Tuning a minibinder against a bacterial aldolase-family protein

The binder covers a surface where a helix lies beside an exposed strand. The helix offers both nonpolar and charged side chains, while the strand offers backbone groups for hydrogen bonding. The target is a bacterial class II aldolase/adducin N-terminal domain-containing protein.

Target sequence: MGAGDLSAFRSAGRTLFSLGLVKASEGNLSSFDGERLVITRTGSELARLGQGDVLEGTPDAPPLDASSDLALHLEMYRERGPGAIAHAHPPGTVPEDWGEGQAHGTYAHAPTLEDAVDHLVLEARERG

Starting binder, 63 residues: MRDLFRAEIEMRRNPDGTQDFDLGPLTPETERIAERLLESPLISPASKERLRRELAAARAAAR

Predicted structure:
Amino acid sequence: MGAGDLSAFRSAGRTLFSLGLVKASEGNLSSFDGERLVITRTGSELARLGQGDVLEGTPDAPPLDASSDLALHLEMYRERGPGAIAHAHPPGTVPEDWGEGQAHGTYAHAPTLEDAVDHLVLEARERG
Amino acid sequence: MRDLFRAEIEMRRNPDGTQDFDLGPLTPETERIAERLLESPLISPASKERLRRELAAARAAAR
Repeated sequence: MGAGDLSAFRSAGRTLFSLGLVKASEGNLSSFDGERLVITRTGSELARLGQGDVLEGTPDAPPLDASSDLALHLEMYRERGPGAIAHAHPPGTVPEDWGEGQAHGTYAHAPTLEDAVDHLVLEARERG
Repeated sequence: MRDLFRAEIEMRRNPDGTQDFDLGPLTPETERIAERLLESPLISPASKERLRRELAAARAAAR
């Protein structure tokens, strides 16, 4: 894992947290260059990602502790190709009939993690 | 940037290792992703059964 990966992931996670789009251990982030997958660890907190929270692997040999959303990230990459994915919970995305304990979020795929985060921010403004 | 993908899906891991799925309003892309998850080797048969039920409920709600 390169130093640039952790820096980009930390920046994206802090942005999402500071804008209220994720709380506690909500959300997850990944990047994929066509061969190498980088994804946040299950249970990680996006507001304070450390080196052990950002994992590297491949689609055929993914990291064992990857986010529970791993399969979904891989199918999104199959749909759209390489890039980055950010998952967050913008306000107003939980339907009333889903119950208080259920989470419902939004995913963005973009060429870079910064772009994916920007899209989630714009989506939150349009809904809010 | 306007070509960004949107899907409203949440996956949660249960204590027994299975996964639950929460699907929001169903879009064509979300439906395709859910269908591919049903074929994914990363999803256990028990978790796929849960996804099938959730997808059926989401399709019924869209009518």

The binder's first strand runs along target Tyr107, and its first helix lies against the target helix carrying Leu72, Glu75 and Glu79. All structures here are models, and their effects on binding are predicted rather than measured. Each round mutates the best binder so far, called the reference, and is compared with it.

Round 1. What happens with E10D in the binder's first strand and L23A in its second? Result: The pair is computed to be strongly unfavorable, and is dropped. Glu10 only grazes the target around His89 and His104, Leu23 has no stable contact, and the variant cannot be placed reliably. Both side chains shrink, but the contacts do not reveal which change matters.

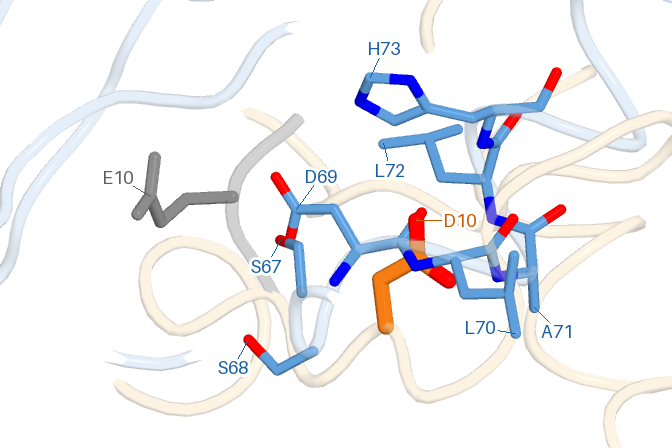
E10D overlaid on the reference pose near target Asp69 and Leu72, with the old side chain gray, the new one orange and target residues blue. The close-ups each come from a single predicted structure, whose polar contacts are dashed; some don't hold up in repeat predictions, and the text doesn't count them.

Round 2. How do R36N and L37D fare in the binder's first helix? Result: Together they are computed to be highly unfavorable, so the reference stays. Arg36 forms salt bridges with target Glu75 and Glu79, while Leu37 rests on Ala71, Leu72 and Glu75. The variant has no dependable pose. Removing a complementary charge and putting an acid on a largely nonpolar patch could each be responsible.

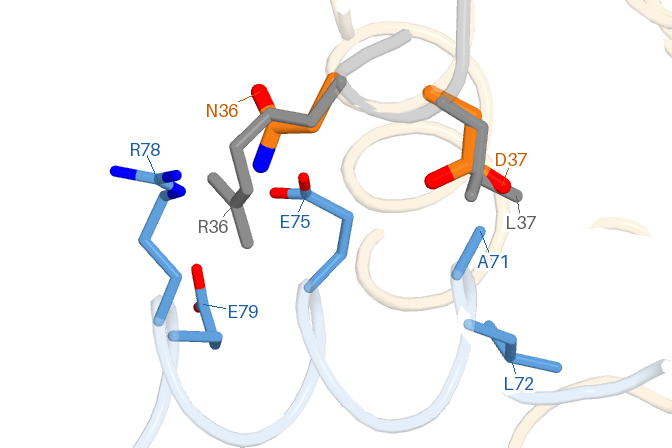
R36N and L37D overlaid on the reference pose beside target Ala71, Leu72, Glu75 and Glu79.

Round 3. What does R6W do in the first strand? Result: It is computed to be about neutral and is not kept. Arg6 touches target Thr106 and pairs with Glu123. Tryptophan gives up that salt bridge but lies against Thr106, Ala108, Leu120 and Glu123, so the extra packing may simply offset the loss.

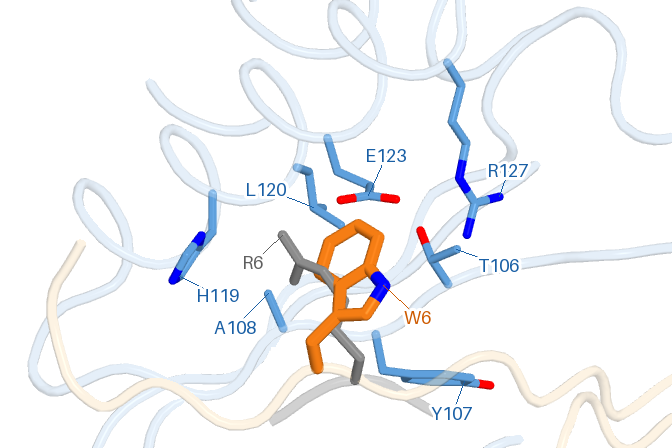
R6W with target Thr106, Ala108, Leu120 and Glu123.

Round 4. What about L23K in the second strand? Result: The original binder remains the reference, as this mutation is computed to be very unfavorable. Leu23 has no lasting hold on the target, yet the lysine variant yields no credible pose. Interface contacts cannot explain this; perhaps the leucine supports the binder's own fold.

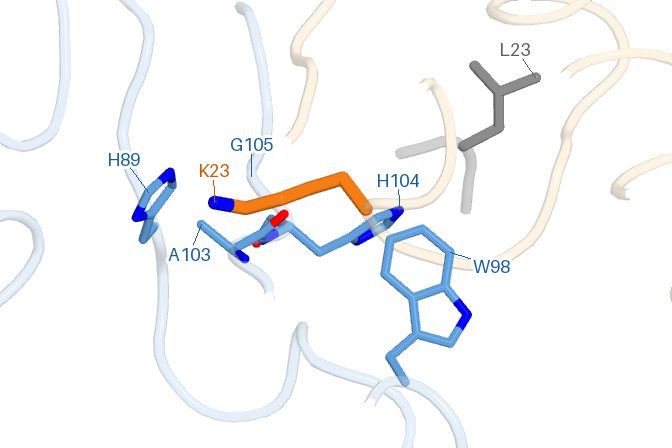
L23K overlaid on the reference pose near target His89, Trp98 and His104.

Round 5. How does R6I fare in the first strand? Result: It is computed to be favorable and becomes the reference. Isoleucine trades the Glu123 salt bridge for packing on target Ala108 and His119, while keeping Thr106. Elsewhere, binder Asp3 meets Pro111 and Glu10 meets Trp98, though Glu29 loses its bridge to Arg80. Tryptophan is nonpolar too, so isoleucine's advantage may lie in its compact, branched shape, which suits strands.

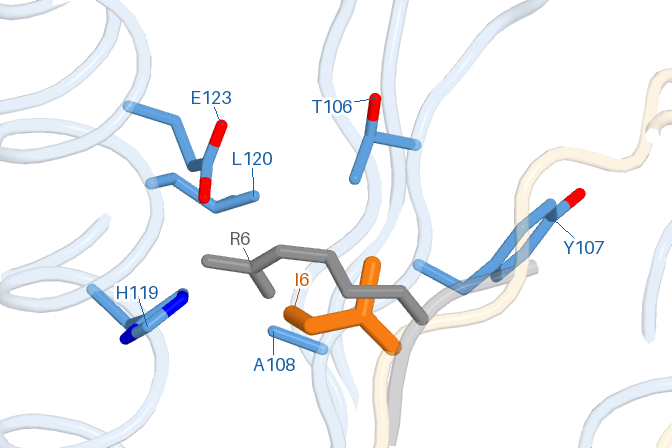
R6I with target Thr106, Ala108, His119 and Glu123.

Round 6. What follows from L4Y in the opening loop and E29M in the first helix? Result: The combination is computed to be strongly unfavorable and is discarded. In the reference, Leu4 touches target His119 and Glu29 touches Glu79. With no trustworthy pose for the variant, the loss cannot be traced to either mutation.

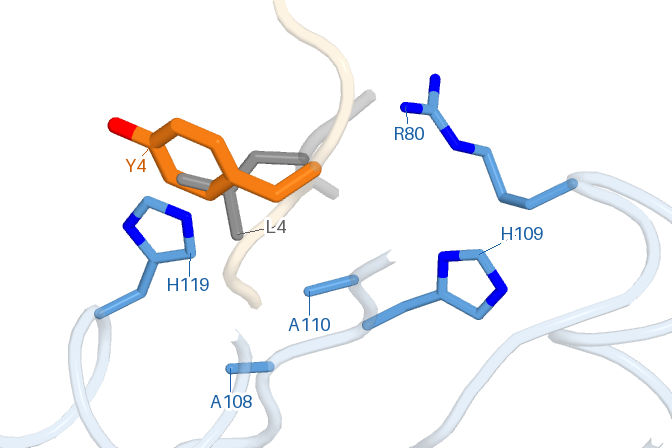
L4Y near target Ala110 and His119.

Round 7. What is the effect of I9D in the first strand? Result: Aspartate is computed to be highly unfavorable, and isoleucine stays. Ile9 leans on target Leu72 and makes a backbone hydrogen bond with Gly105. The variant finds no convincing placement, plausibly because a charge is costly to bury against leucine.

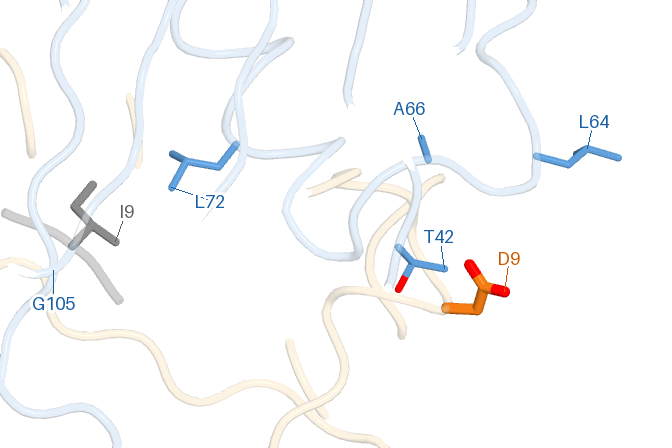
I9D overlaid on the reference pose near target Leu72 and Gly105.

Round 8. What about I9L together with I43V, in a loop after the first helix? Result: The pair is computed to make little difference and is left behind. Leu9 keeps the Leu72 and Gly105 contacts and adds target Tyr107, while binder Met11 reaches Asp69. The shorter Val43 only brushes Ala71, where isoleucine packs. The two effects could be small, or could cancel.

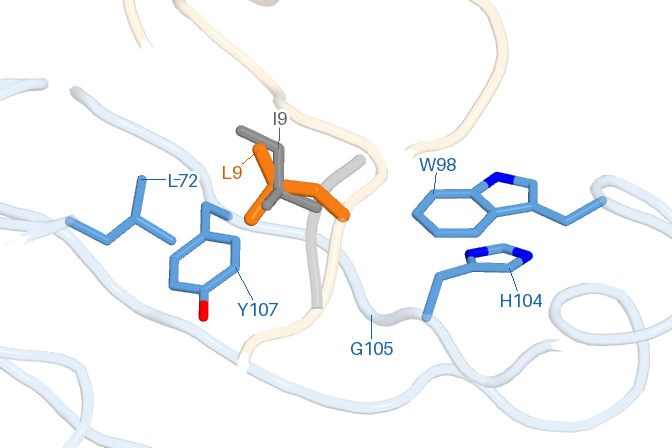
I9L with target Leu72, Gly105 and Tyr107.

Round 9. How does I9M fare in the first strand? Result: The mutation is computed to be favorable, giving a new reference. Methionine preserves the Leu72 and Gly105 contacts and adds Tyr107, and binder Met11 again reaches Asp69. Leucine makes the same contacts, so they alone do not explain the gain. A flexible nonpolar chain may settle better between Leu72 and Tyr107.

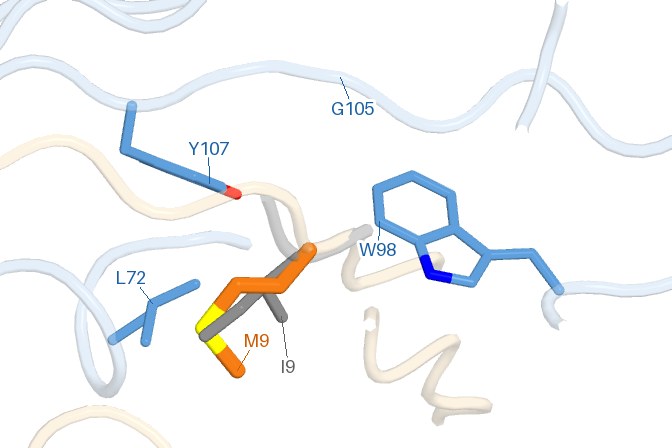
I9M with target Leu72, Gly105 and Tyr107.

Round 10. What does F5M do at the start of that strand? Result: The exchange is computed to be roughly neutral, so phenylalanine stays. Phe5 packs against target Met76, Arg80 and His109, whereas methionine lies on Glu79 and Arg80. Both keep the backbone hydrogen bond to His109, and in the variant binder Ile33 and Arg36 gain contacts with Glu75. An aromatic ring appears optional here.

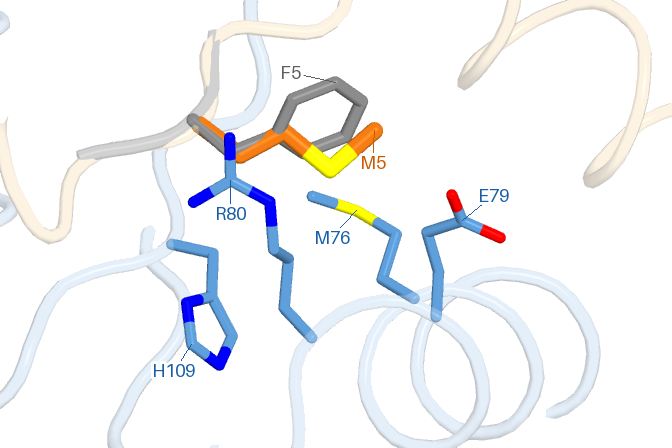
F5M with target Met76, Glu79, Arg80 and His109.

Round 11. What happens with L23M in the second strand? Result: It is computed to have little effect and is not adopted. Methionine just skims target Gln102, where leucine has no stable partner. Binder Ile33 gains Glu75, but Arg36 approaches the like-charged Arg78. Tolerance of methionine, unlike lysine, fits the idea that the binder needs a sizable nonpolar residue here for its own structure.

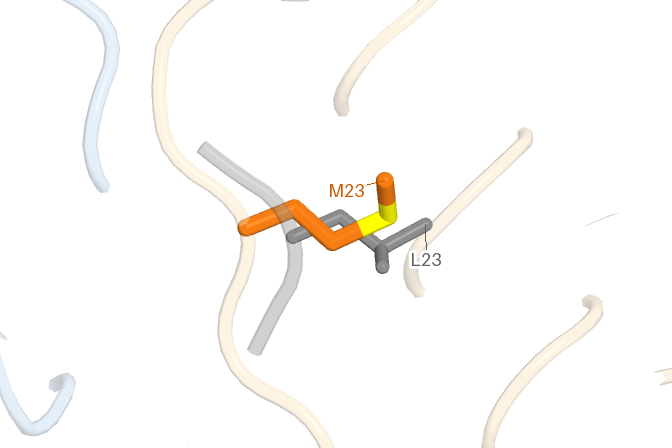
L23M, with no target residue near enough to be drawn.

Round 12. How do L4F in the opening loop and D22R in the second strand fare? Result: This pair is computed to be favorable, and both are carried forward. Phe4 adds target Ala110 to leucine's His119 contact. Position 22 moves from Gln102 and His104 to Pro95 and Trp98, and its arginine forms a salt bridge with Asp97. Binder Glu8 also gains a hydrogen bond to Thr106, and Ile33 and Arg36 engage Glu75. Broader packing and charge pairing may both help, but the credit cannot be divided.

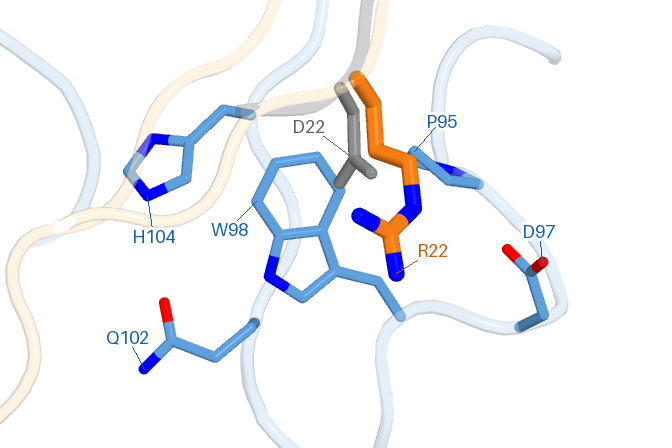
D22R with target Pro95, Asp97, Trp98, Gln102 and His104.

Round 13. What does the charge reversal D3R do in the opening loop? Result: Aspartate stays, since the swap is computed to be essentially neutral. Asp3 touches target Pro111, while arginine sits near the like-charged Arg80, and binder Ile6 gains contact with Glu123. A loop near the chain's end may be flexible enough to ease the repulsion.

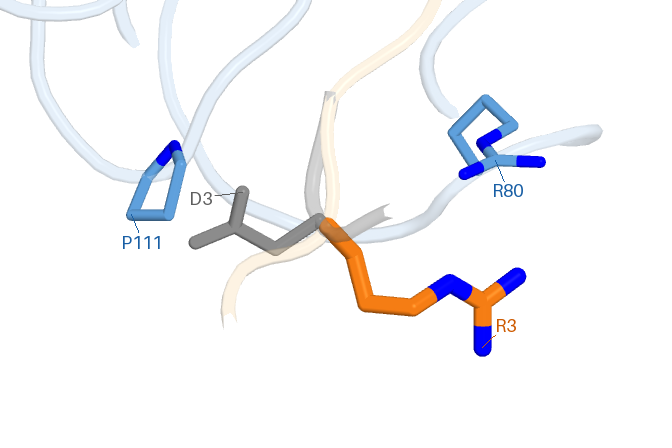
D3R with target Arg80 and Pro111.

Round 14. What about E29R in the first helix? Result: It is computed to be unfavorable and is set aside. Glu29 rests against target Glu79. Arginine makes a salt bridge there but also comes close to Arg80. Meanwhile, binder Ile33 and Arg36 lose contacts with Glu75, and Arg36 stops packing on Glu79. The new bridge seems not to repay the repulsion and lost contacts.

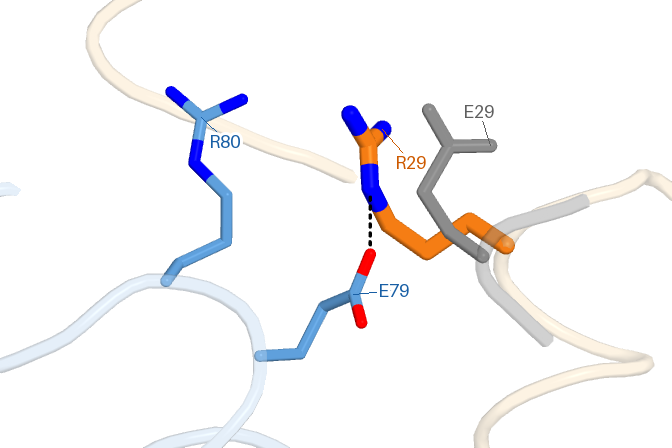
E29R with target Glu79 and Arg80.

Round 15. How does I43V fare on its own in the loop? Result: The mutation is computed to be near neutral, and the reference is unchanged. Valine again trims the packing on target Ala71 to a light touch, suggesting that isoleucine's extra reach contributes little.

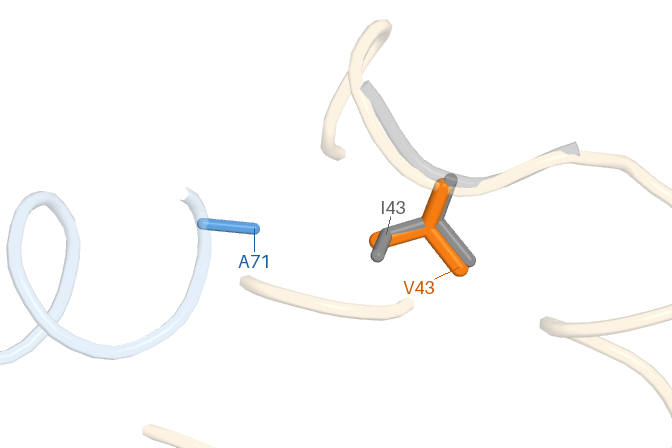
I43V beside target Ala71.

Round 16. What is the effect of A7V in the first strand? Result: Valine is computed to be favorable and joins the reference. It retains alanine's backbone hydrogen bond with target Tyr107 and adds packing on Met76. Nearby, binder Phe4 gains Asp115, Phe5 gains Glu79 and Ile6 gains His119. Binder Glu29 leaves Glu79, and Arg36 moves away from Arg78. Valine probably fills space that alanine leaves open, while also favoring a strand conformation.

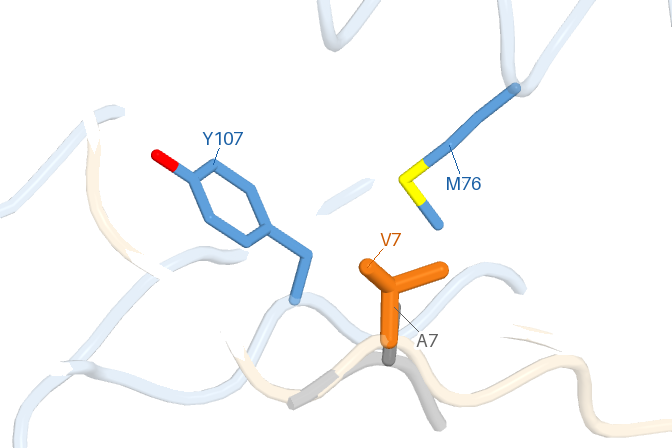
A7V with target Met76 and Tyr107.

Round 17. What does R22E do in the second strand? Result: The reversal is computed to be unfavorable, so arginine is retained. Arg22 lies on target Trp98, whereas glutamate turns to His104. Binder Met9 also loses Tyr107, Ile33 loses Leu72, and Arg36 loses its Glu75 bridge. A positive side chain likely suits the tryptophan ring and nearby Asp97 better than an acid does.

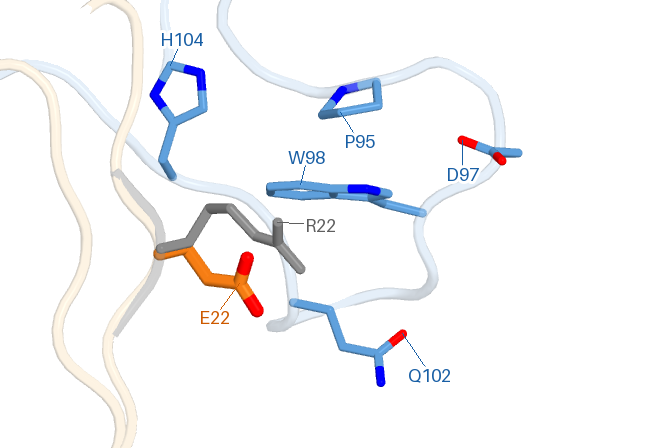
R22E with target Asp97, Trp98 and His104.

The best design overall comes from round 16 and carries L4F, R6I, A7V, I9M and D22R. It is computed to be far more favorable than the start, with a confidently modelled interface.

Final binder: MRDFFIVEMEMRRNPDGTQDFRLGPLTPETERIAERLLESPLISPASKERLRRELAAARAAAR

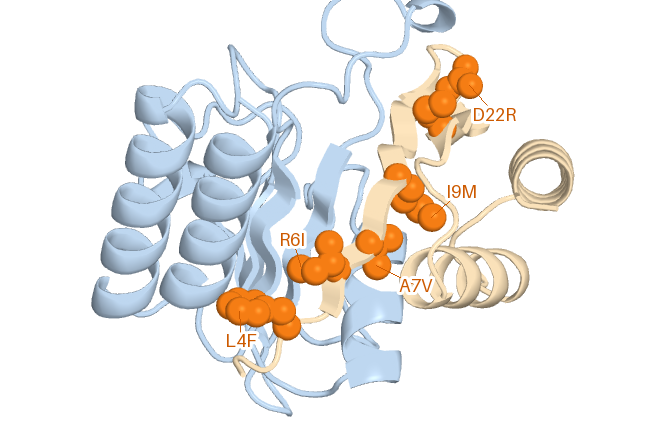
The final complex, with the target pale blue, the binder pale orange and side chains that differ from the start as orange spheres.

What does this target want? The predictions favor a binder strand whose positions 5, 7 and 9 pair through the backbone with target His109, Tyr107 and Gly105. Its side chains should be nonpolar and well sized: isoleucine at 6 against Ala108 and His119, valine at 7 against Met76, and methionine at 9 against Leu72 and Tyr107. Phenylalanine at 4 covers Ala110 and His119, though its separate benefit is untested. Polar residues extend the final modelled interface, with binder Glu8 bridging to Arg127, Glu10 hydrogen bonding to His87 and His89, and Arg22 lying on Trp98.

On the target helix, the favored design places binder Ile33, Leu37 and Leu42 over the Leu70 to Met76 stretch, while Arg32 pairs with Glu79 and Arg36 with Glu75 and Glu79. Positions 3, 5 and 43 tolerate the alternatives tried. The predictions argue against aspartate at 9, glutamate at 22, lysine at 23 and arginine at 29, and against the paired mutations E10D with L23A, R36N with L37D, and L4Y with E29M.